# A minibinder against Planctomycetota shikimate kinase

The target is shikimate kinase from Planctomycetota.

Target sequence: MAPPLPMQRFILIGLRATGKSSVGRAIARLSGGTFLDLDDAVAVAAGSCSAHDAFVALGEPAFRALEVAALDDALRTGAHTVIALGGGTPMAPGAHAMIEAARALGWRVILLDAPDEVLSERIRQSPGTRPSLTGAAPDQEVAEIRTRRWTTFERLADLVVPTDALNASELAQGIVSAID

Starting binder sequence: MKEIIEEALIGKLGPRTIDQLKFALWFLHKALGLISKEDLKKLFEIIKKSSSYEEALKKVKEYIDKNVN

Here is the predicted structure of the unmutated complex.
Amino acid sequence: MAPPLPMQRFILIGLRATGKSSVGRAIARLSGGTFLDLDDAVAVAAGSCSAHDAFVALGEPAFRALEVAALDDALRTGAHTVIALGGGTPMAPGAHAMIEAARALGWRVILLDAPDEVLSERIRQSPGTRPSLTGAAPDQEVAEIRTRRWTTFERLADLVVPTDALNASELAQGIVSAID
Amino acid sequence: MKEIIEEALIGKLGPRTIDQLKFALWFLHKALGLISKEDLKKLFEIIKKSSSYEEALKKVKEYIDKNVN
Repeated sequence: MAPPLPMQRFILIGLRATGKSSVGRAIARLSGGTFLDLDDAVAVAAGSCSAHDAFVALGEPAFRALEVAALDDALRTGAHTVIALGGGTPMAPGAHAMIEAARALGWRVILLDAPDEVLSERIRQSPGTRPSLTGAAPDQEVAEIRTRRWTTFERLADLVVPTDALNASELAQGIVSAID
Repeated sequence: MKEIIEEALIGKLGPRTIDQLKFALWFLHKALGLISKEDLKKLFEIIKKSSSYEEALKKVKEYIDKNVN
């Protein structure tokens, strides 16, 4: 048995509204680590108020390049033990290989999920409706994006965690307990 | 009941990894109340002593068949 690392290290991926930030913060608190929301790092790098505003201002290719640069920096510095990725970050050119390399170095990739109808409802209930990525109603948009991304998410994940039955604190307990 | 436990154990929509198996058992305990805390501890020890996912899954199923509804 290899000696344990001093602290567990996690990358959280998943569709919009699965709770990546909430669960990530809870994991960091329980494990004594620190949390980074990659969207915040991207927003700062873009000089924008939010990752969404950066996406709108820059367009997708430039936004994805910033995501990859931010992720690379976070993984190289090791400043944070829990990193939540944006919903599209694993799709960015080079991100898949980078995440796989991190797994080989001991990072565990947690895929958060919930049924499409739960995600659609969470999106509808968000204050200040976000612009659609596809132009479709939330139900159709969630399903379309899931179809595009799920194979990539599944290949990257060490663990799939449903977020529709338990709160972030409870889920963090389960994740930390399951991963030595 | 048995179908729910089996679906969680097989990782029907998730990866076939030790992490997933442990989380599924924890979920069966915490969210569904289908596995006692005592049984969960014993199952984690069984998994720890296993050398592969396939061995762990087999032993977990055997334990549950004998000791859990």

All structures here are computed models, and the binding outcomes drawn from them are predictions, not measurements.

## The binder's loop and second helix

The first design combines P15R, in the loop touching target Asp158, with K30R, in the second helix against target Glu170. It is predicted to be neutral, so the starting binder remains the incumbent. Arg15 hydrogen-bonds to the target backbone at Glu154 and Ala157, and Arg30 forms a salt bridge with Glu170. Losing binder Thr17's hydrogen bond to Asp158 may offset these gains.

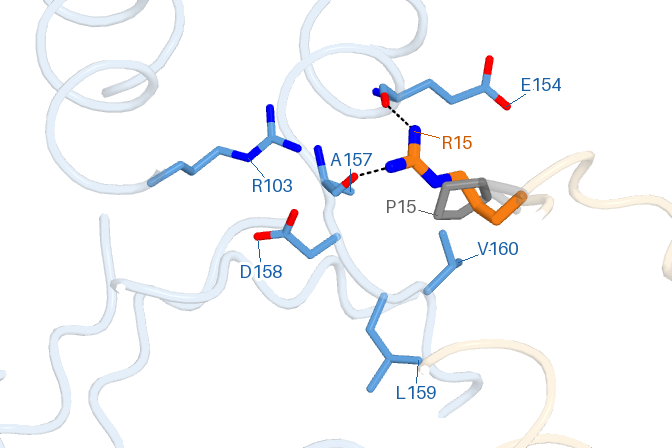
P15R near target Glu154, Ala157 and Asp158, with the old side chain gray, the new one orange and target residues blue. The close-ups each come from a single predicted structure, whose polar contacts are dashed; the text follows the consensus of the predictions, so the two can differ.

D19E and F27Y alter binder Asp19, which pairs with target Arg108 and touches Ile179, and Phe27, which lies against Pro162 and Leu166. The predicted effect is positive, and both mutations enter the incumbent. Each keeps its partners, while binder Leu13 reaches Pro162 and Phe23 adds Pro162 and Ala178. Better seating of the helix may outweigh some lost hydrogen bonds.

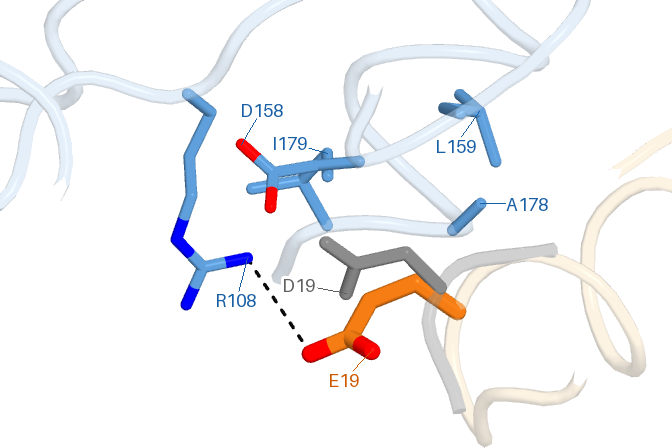
D19E beside target Arg108 and Ile179.

Next come G14Y, where the binder grazes target Val160, and W26Y, where it covers Leu166, Glu170 and Gly174. The pair is predicted to be tolerated, without gain, and is not retained. Tyr14 finds no stable partner. Tyr26 trades Leu166 for Gln173 and hydrogen-bonds to the Glu170 backbone, perhaps balancing contacts lost by binder Gln20 and Phe23.

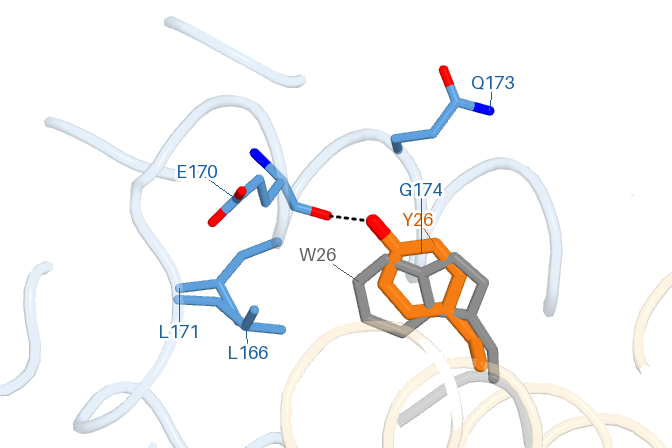
W26Y among target Leu166, Glu170, Gln173 and Gly174.

G14Y is then paired with I4L, at a first-helix position with no lasting target contact. This design underperforms severely in silico. Neither new residue engages the target, and binder Phe23 leaves Pro162, as it did in the previous design. The contacts do not explain the drop.

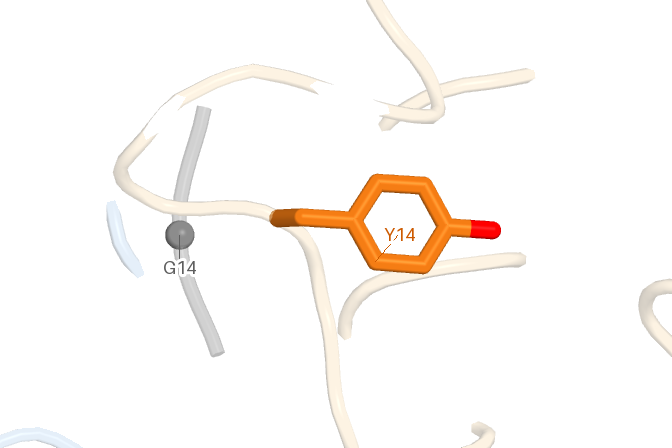
G14Y, with the old binder laid onto the new pose and no target residue close enough to draw.

## Facing the target's C-terminal helix and strands

K22Y replaces a binder lysine that touches target Ala178 and hydrogen-bonds to the Ser177 backbone, while W26S removes the ring over Gly174. Together they are predicted to be highly damaging, and the binder cannot be placed reliably. Serine probably covers too little surface, although Tyr22 may also fit poorly.

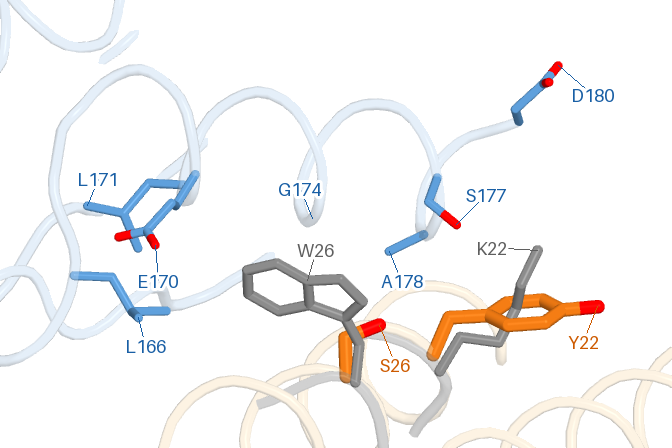
W26S and K22Y, laid onto the earlier pose, near target Glu170, Gly174 and Ala178.

K22L and W26V revisit those positions, joined by F23Q at the binder ring nestled among target Leu159, Val161, Pro162, Gly174, Ile175 and Ala178. The predicted effect is strongly negative, with no dependable binding mode. Removing both rings and putting a polar amide on this hydrophobic patch plausibly undermines the interface's center.

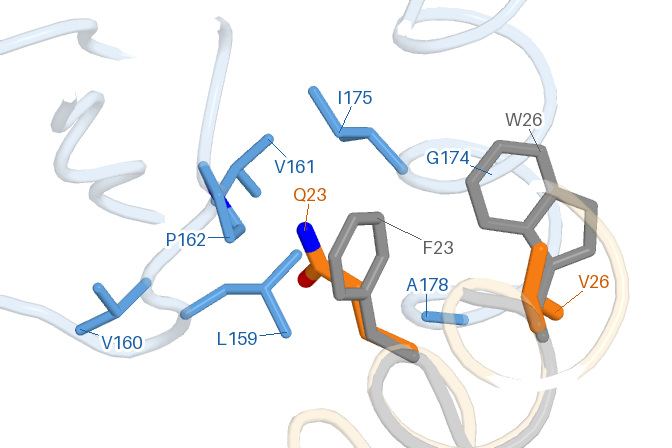
F23Q and W26V, laid onto the earlier pose, near target Leu159, Val161 and Gly174.

Another design combines P15D, where the binder skims target Ala157 through Val160, with E19T at the Arg108 salt bridge and F23T at the hydrophobic patch. It is predicted to be severely deleterious, and its placement is uncertain. Threonine can supply neither glutamate's charge nor phenylalanine's bulk, and Asp15 might repel target Asp158.

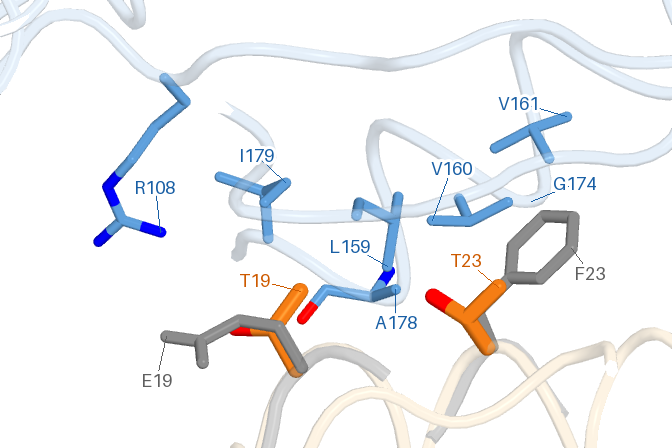
F23T and E19T, laid onto the earlier pose, near target Arg108, Leu159 and Val161.

G14Y and W26Y return, beside target Val160 and Gly174 respectively, with E6M at a first-helix position that has no steady target partner. The design outperforms the incumbent in silico, and all three mutations are carried forward. Tyr26 again bonds to the Glu170 backbone, while binder Gln20 shifts its hydrogen bond from Val160 to Asp158 and Lys22 gains one to Ala178. Only Met6 distinguishes this from the neutral third design. It makes no stable contact, so its contribution is presumably indirect.

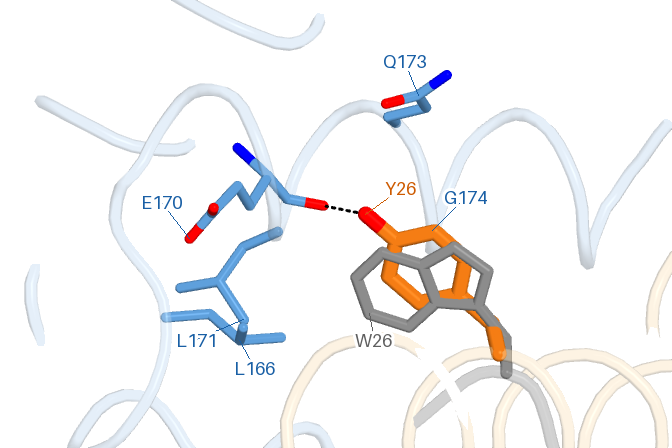
W26Y beside target Glu170, Gln173 and Gly174.

Y26W restores tryptophan where the binder bonds to the target's Glu170 backbone, and K30R replaces the lysine against Leu166 and Glu170. The pair is predicted to be strongly deleterious. Arg30 gains a salt bridge with Glu170, but position 26 loses its hydrogen bond and binder Lys22 loses those to Ala178 and Asp180. These losses may matter, although Trp26 with Arg30 was tolerated in the first design.

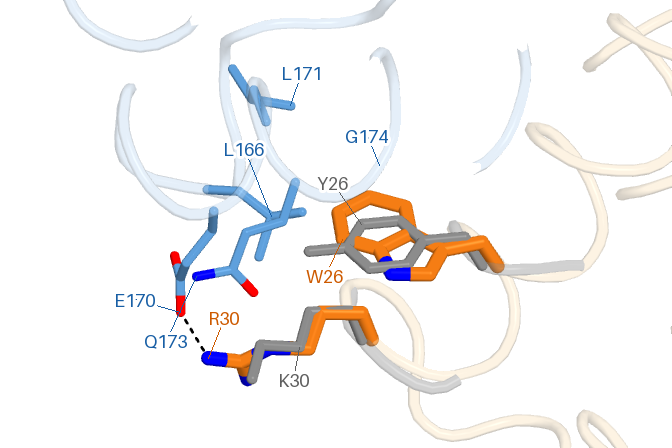
Y26W and K30R near target Leu166, Glu170 and Gln173.

## The strand edge and neighboring surfaces

P15M, in the loop, and K61I, in the fourth helix, change binder residues with no stable target contact in the incumbent. The combination is predicted to be advantageous and becomes the incumbent. Met15 lies along target Ala157 through Val160, binder Tyr14 settles against Val160 and Pro162, and Gln20 regains its bond to the Val160 backbone. Flexible, nonpolar methionine seems suited to this strand edge, although Ile61, still out of contact, could help indirectly.

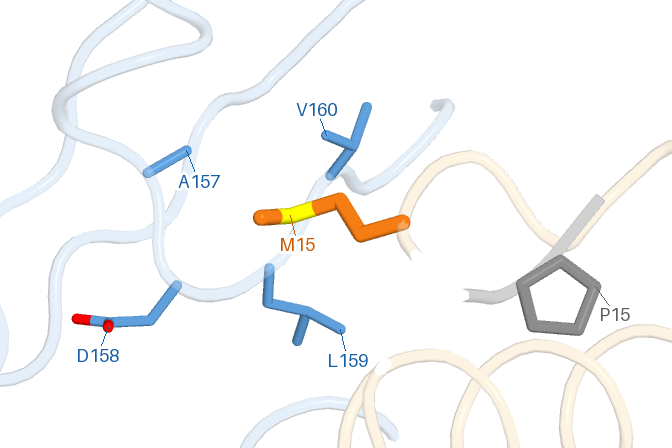
P15M along target Ala157 to Val160, with the old binder laid onto the new pose.

F23H alters the binder's ring on the hydrophobic patch, and Y27K replaces the ring against target Pro162, Ala165 and Leu166. The predicted effect is sharply negative, and no credible complex emerges. Polar histidine and charged lysine are probably poor partners for these nonpolar surfaces.

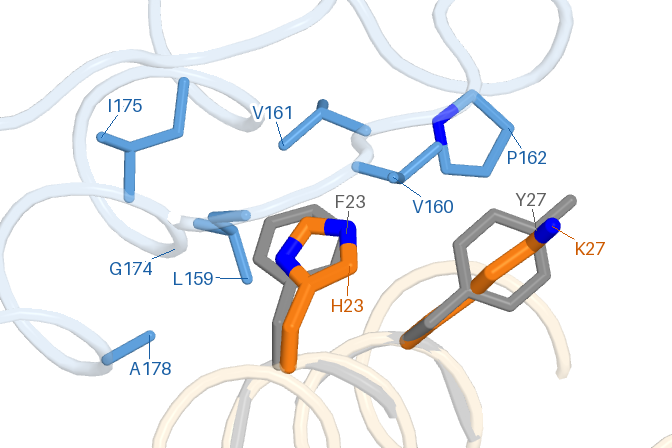
F23H and Y27K, laid onto the earlier pose, near target Leu159, Val161 and Pro162.

Y14I and M15N change the binder loop covering target Ala157 through Val160 and Pro162, while A31Y enlarges a residue touching Leu166. This design underperforms by a wide margin in silico. Ile14 keeps only Val160, Asn15 merely brushes the target, and Tyr31 adds Ala165. Reduced loop packing is a likely cause, though Tyr31's bulk could contribute.

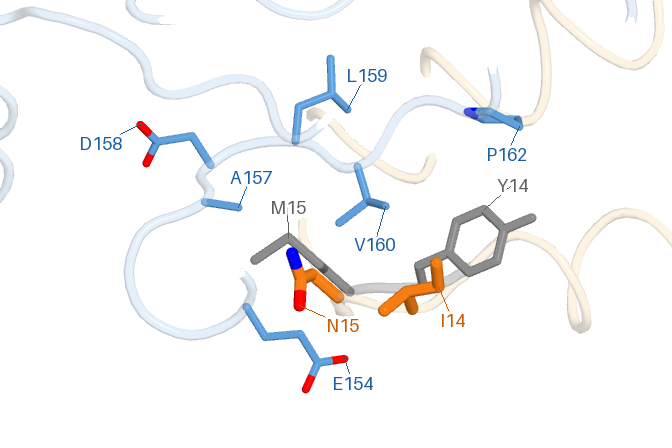
M15N and Y14I near target Ala157, Val160 and Pro162.

E19D shortens the binder acid that pairs with target Arg108 and touches Ala178 and Ile179, while F44Y alters a third-helix residue grazing Ser177. The result is predicted to be neutral, leaving the incumbent in place. Asp19 loses Ala178 but keeps the salt bridge, and Tyr44 stays peripheral. Charge seems more important than length at position 19.

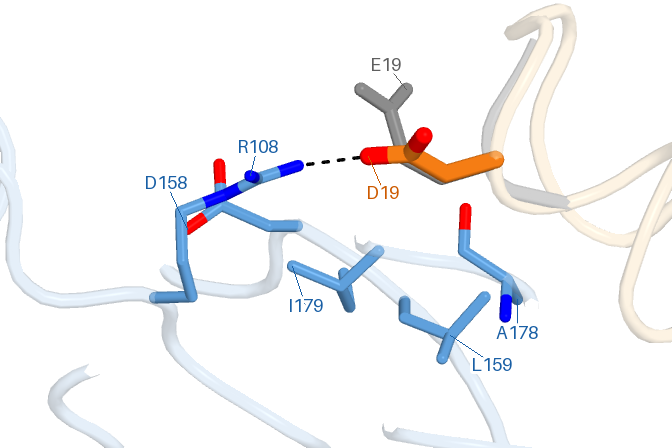
E19D beside target Arg108, Ala178 and Ile179.

K12F changes a binder residue with no regular target contact, and M15P removes the methionine along the strand edge. The pair is predicted to be deleterious. Neither new residue holds a contact, and binder Tyr14 leaves target Val160 and Pro162. This suggests that Met15 also helps position its neighbor.

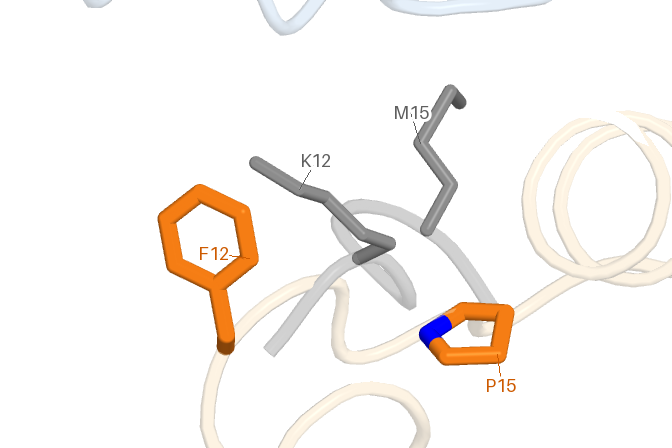
M15P and K12F, with the old binder laid onto the new pose and no target residue close enough to draw.

## The hydrophobic patch and target Arg108

K22L replaces the binder lysine bonded to the target backbone at Ser177 and Asp180, and F23L replaces the ring on the hydrophobic patch. The predicted effect is negative. Leu22 still touches Ala178 but loses both hydrogen bonds, and Leu23 no longer reaches Ile175 or Ala178. Leucine probably underfills the patch, and new contacts from binder Tyr26 and Tyr27 apparently cannot cover the combined losses.

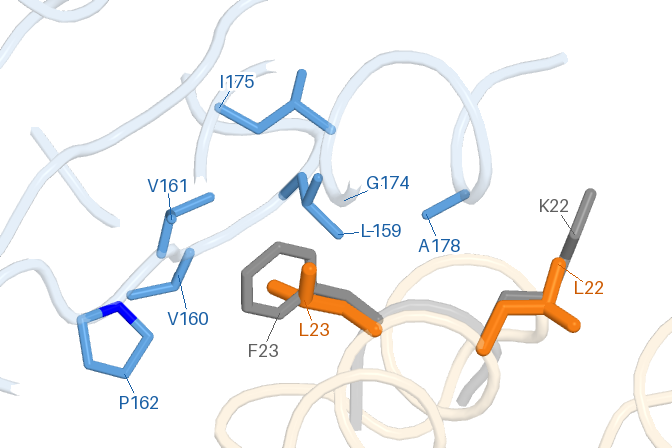
F23L and K22L near target Leu159, Val161, Ile175 and Ala178.

F23L is next combined with Y26K, which removes the binder ring over target Glu170, Gln173 and Gly174. This design is predicted to be very damaging and yields no trustworthy binding mode. Lysine could in principle pair with Glu170, but likely cannot replace a flat ring over glycine.

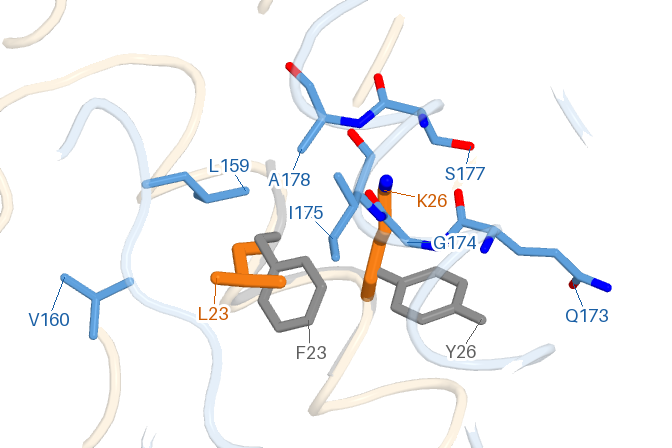
F23L and Y26K, laid onto the earlier pose, near target Gln173, Gly174 and Ile175.

M15P at the strand edge accompanies E19K at the salt bridge to target Arg108 and Y27F against Pro162, Ala165 and Leu166. The design falls far below the incumbent in silico, with its position unresolved. The starting binder had both Pro15 and Phe27, so charge reversal is the leading suspect, though it is not isolated.

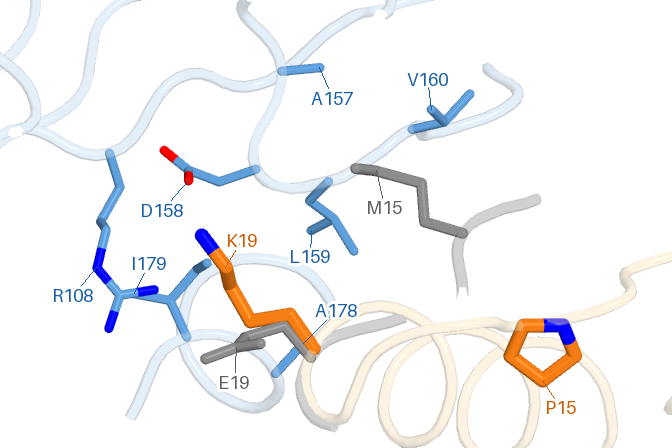
E19K and M15P, laid onto the earlier pose, near target Arg108 and Ala157 to Val160.

E19K, opposite target Arg108, is also combined with F23L on the hydrophobic patch and A31Y beside Leu166. The predicted effect is heavily negative. Lys19 sits near the like-charged Arg108, Leu23 again misses Ile175 and Ala178, and Tyr31 adds Ala165. Repulsion and thinner packing probably act together.

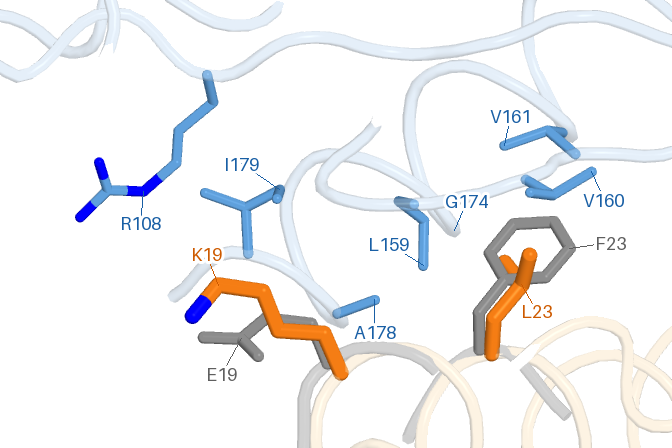
F23L and E19K near target Arg108, Leu159 and Val161.

## What the target asks of a binder

The best design carries E6M, G14Y, P15M, D19E, W26Y, F27Y and K61I. It far outperforms the starting binder in silico, and its interface is modeled with confidence.

Final binder sequence: MKEIIMEALIGKLYMRTIEQLKFALYYLHKALGLISKEDLKKLFEIIKKSSSYEEALKKVIEYIDKNVN

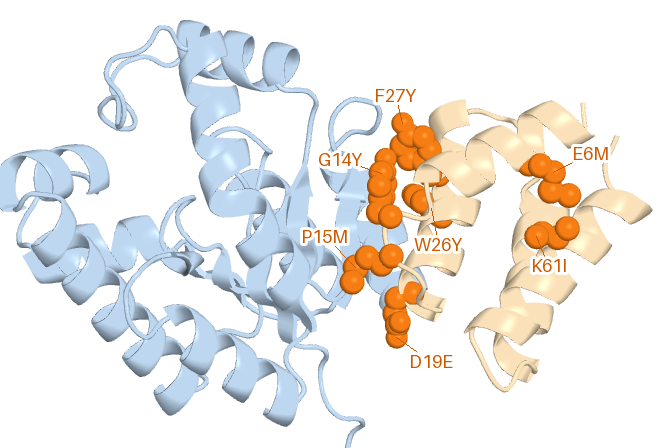
The final complex, with the target pale blue, the binder pale orange and side chains that differ from the start as orange spheres.

The predictions favor an aromatic face on the binder's second helix: Phe23 on the target patch around Leu159, Val161 and Ile175, Tyr26 over Gly174 and bonded to the Glu170 backbone, and Tyr27 against Pro162 and Leu166. Around it, they favor an acid at position 19 for target Arg108, Gln20 and Lys22 as backbone hydrogen-bond partners, and Tyr14 with Met15 along the strand edge. Lys30 and a small Ala31 complete the contact with target Leu166.

The predictions disfavor smaller or more polar replacements for the helix's rings, a positive charge facing Arg108, and loop residues that surrender Met15's packing. An added salt bridge to Glu170 brings no predicted gain in either design that forms it. Because mutations are always tested in groups, these single-position preferences remain inferences.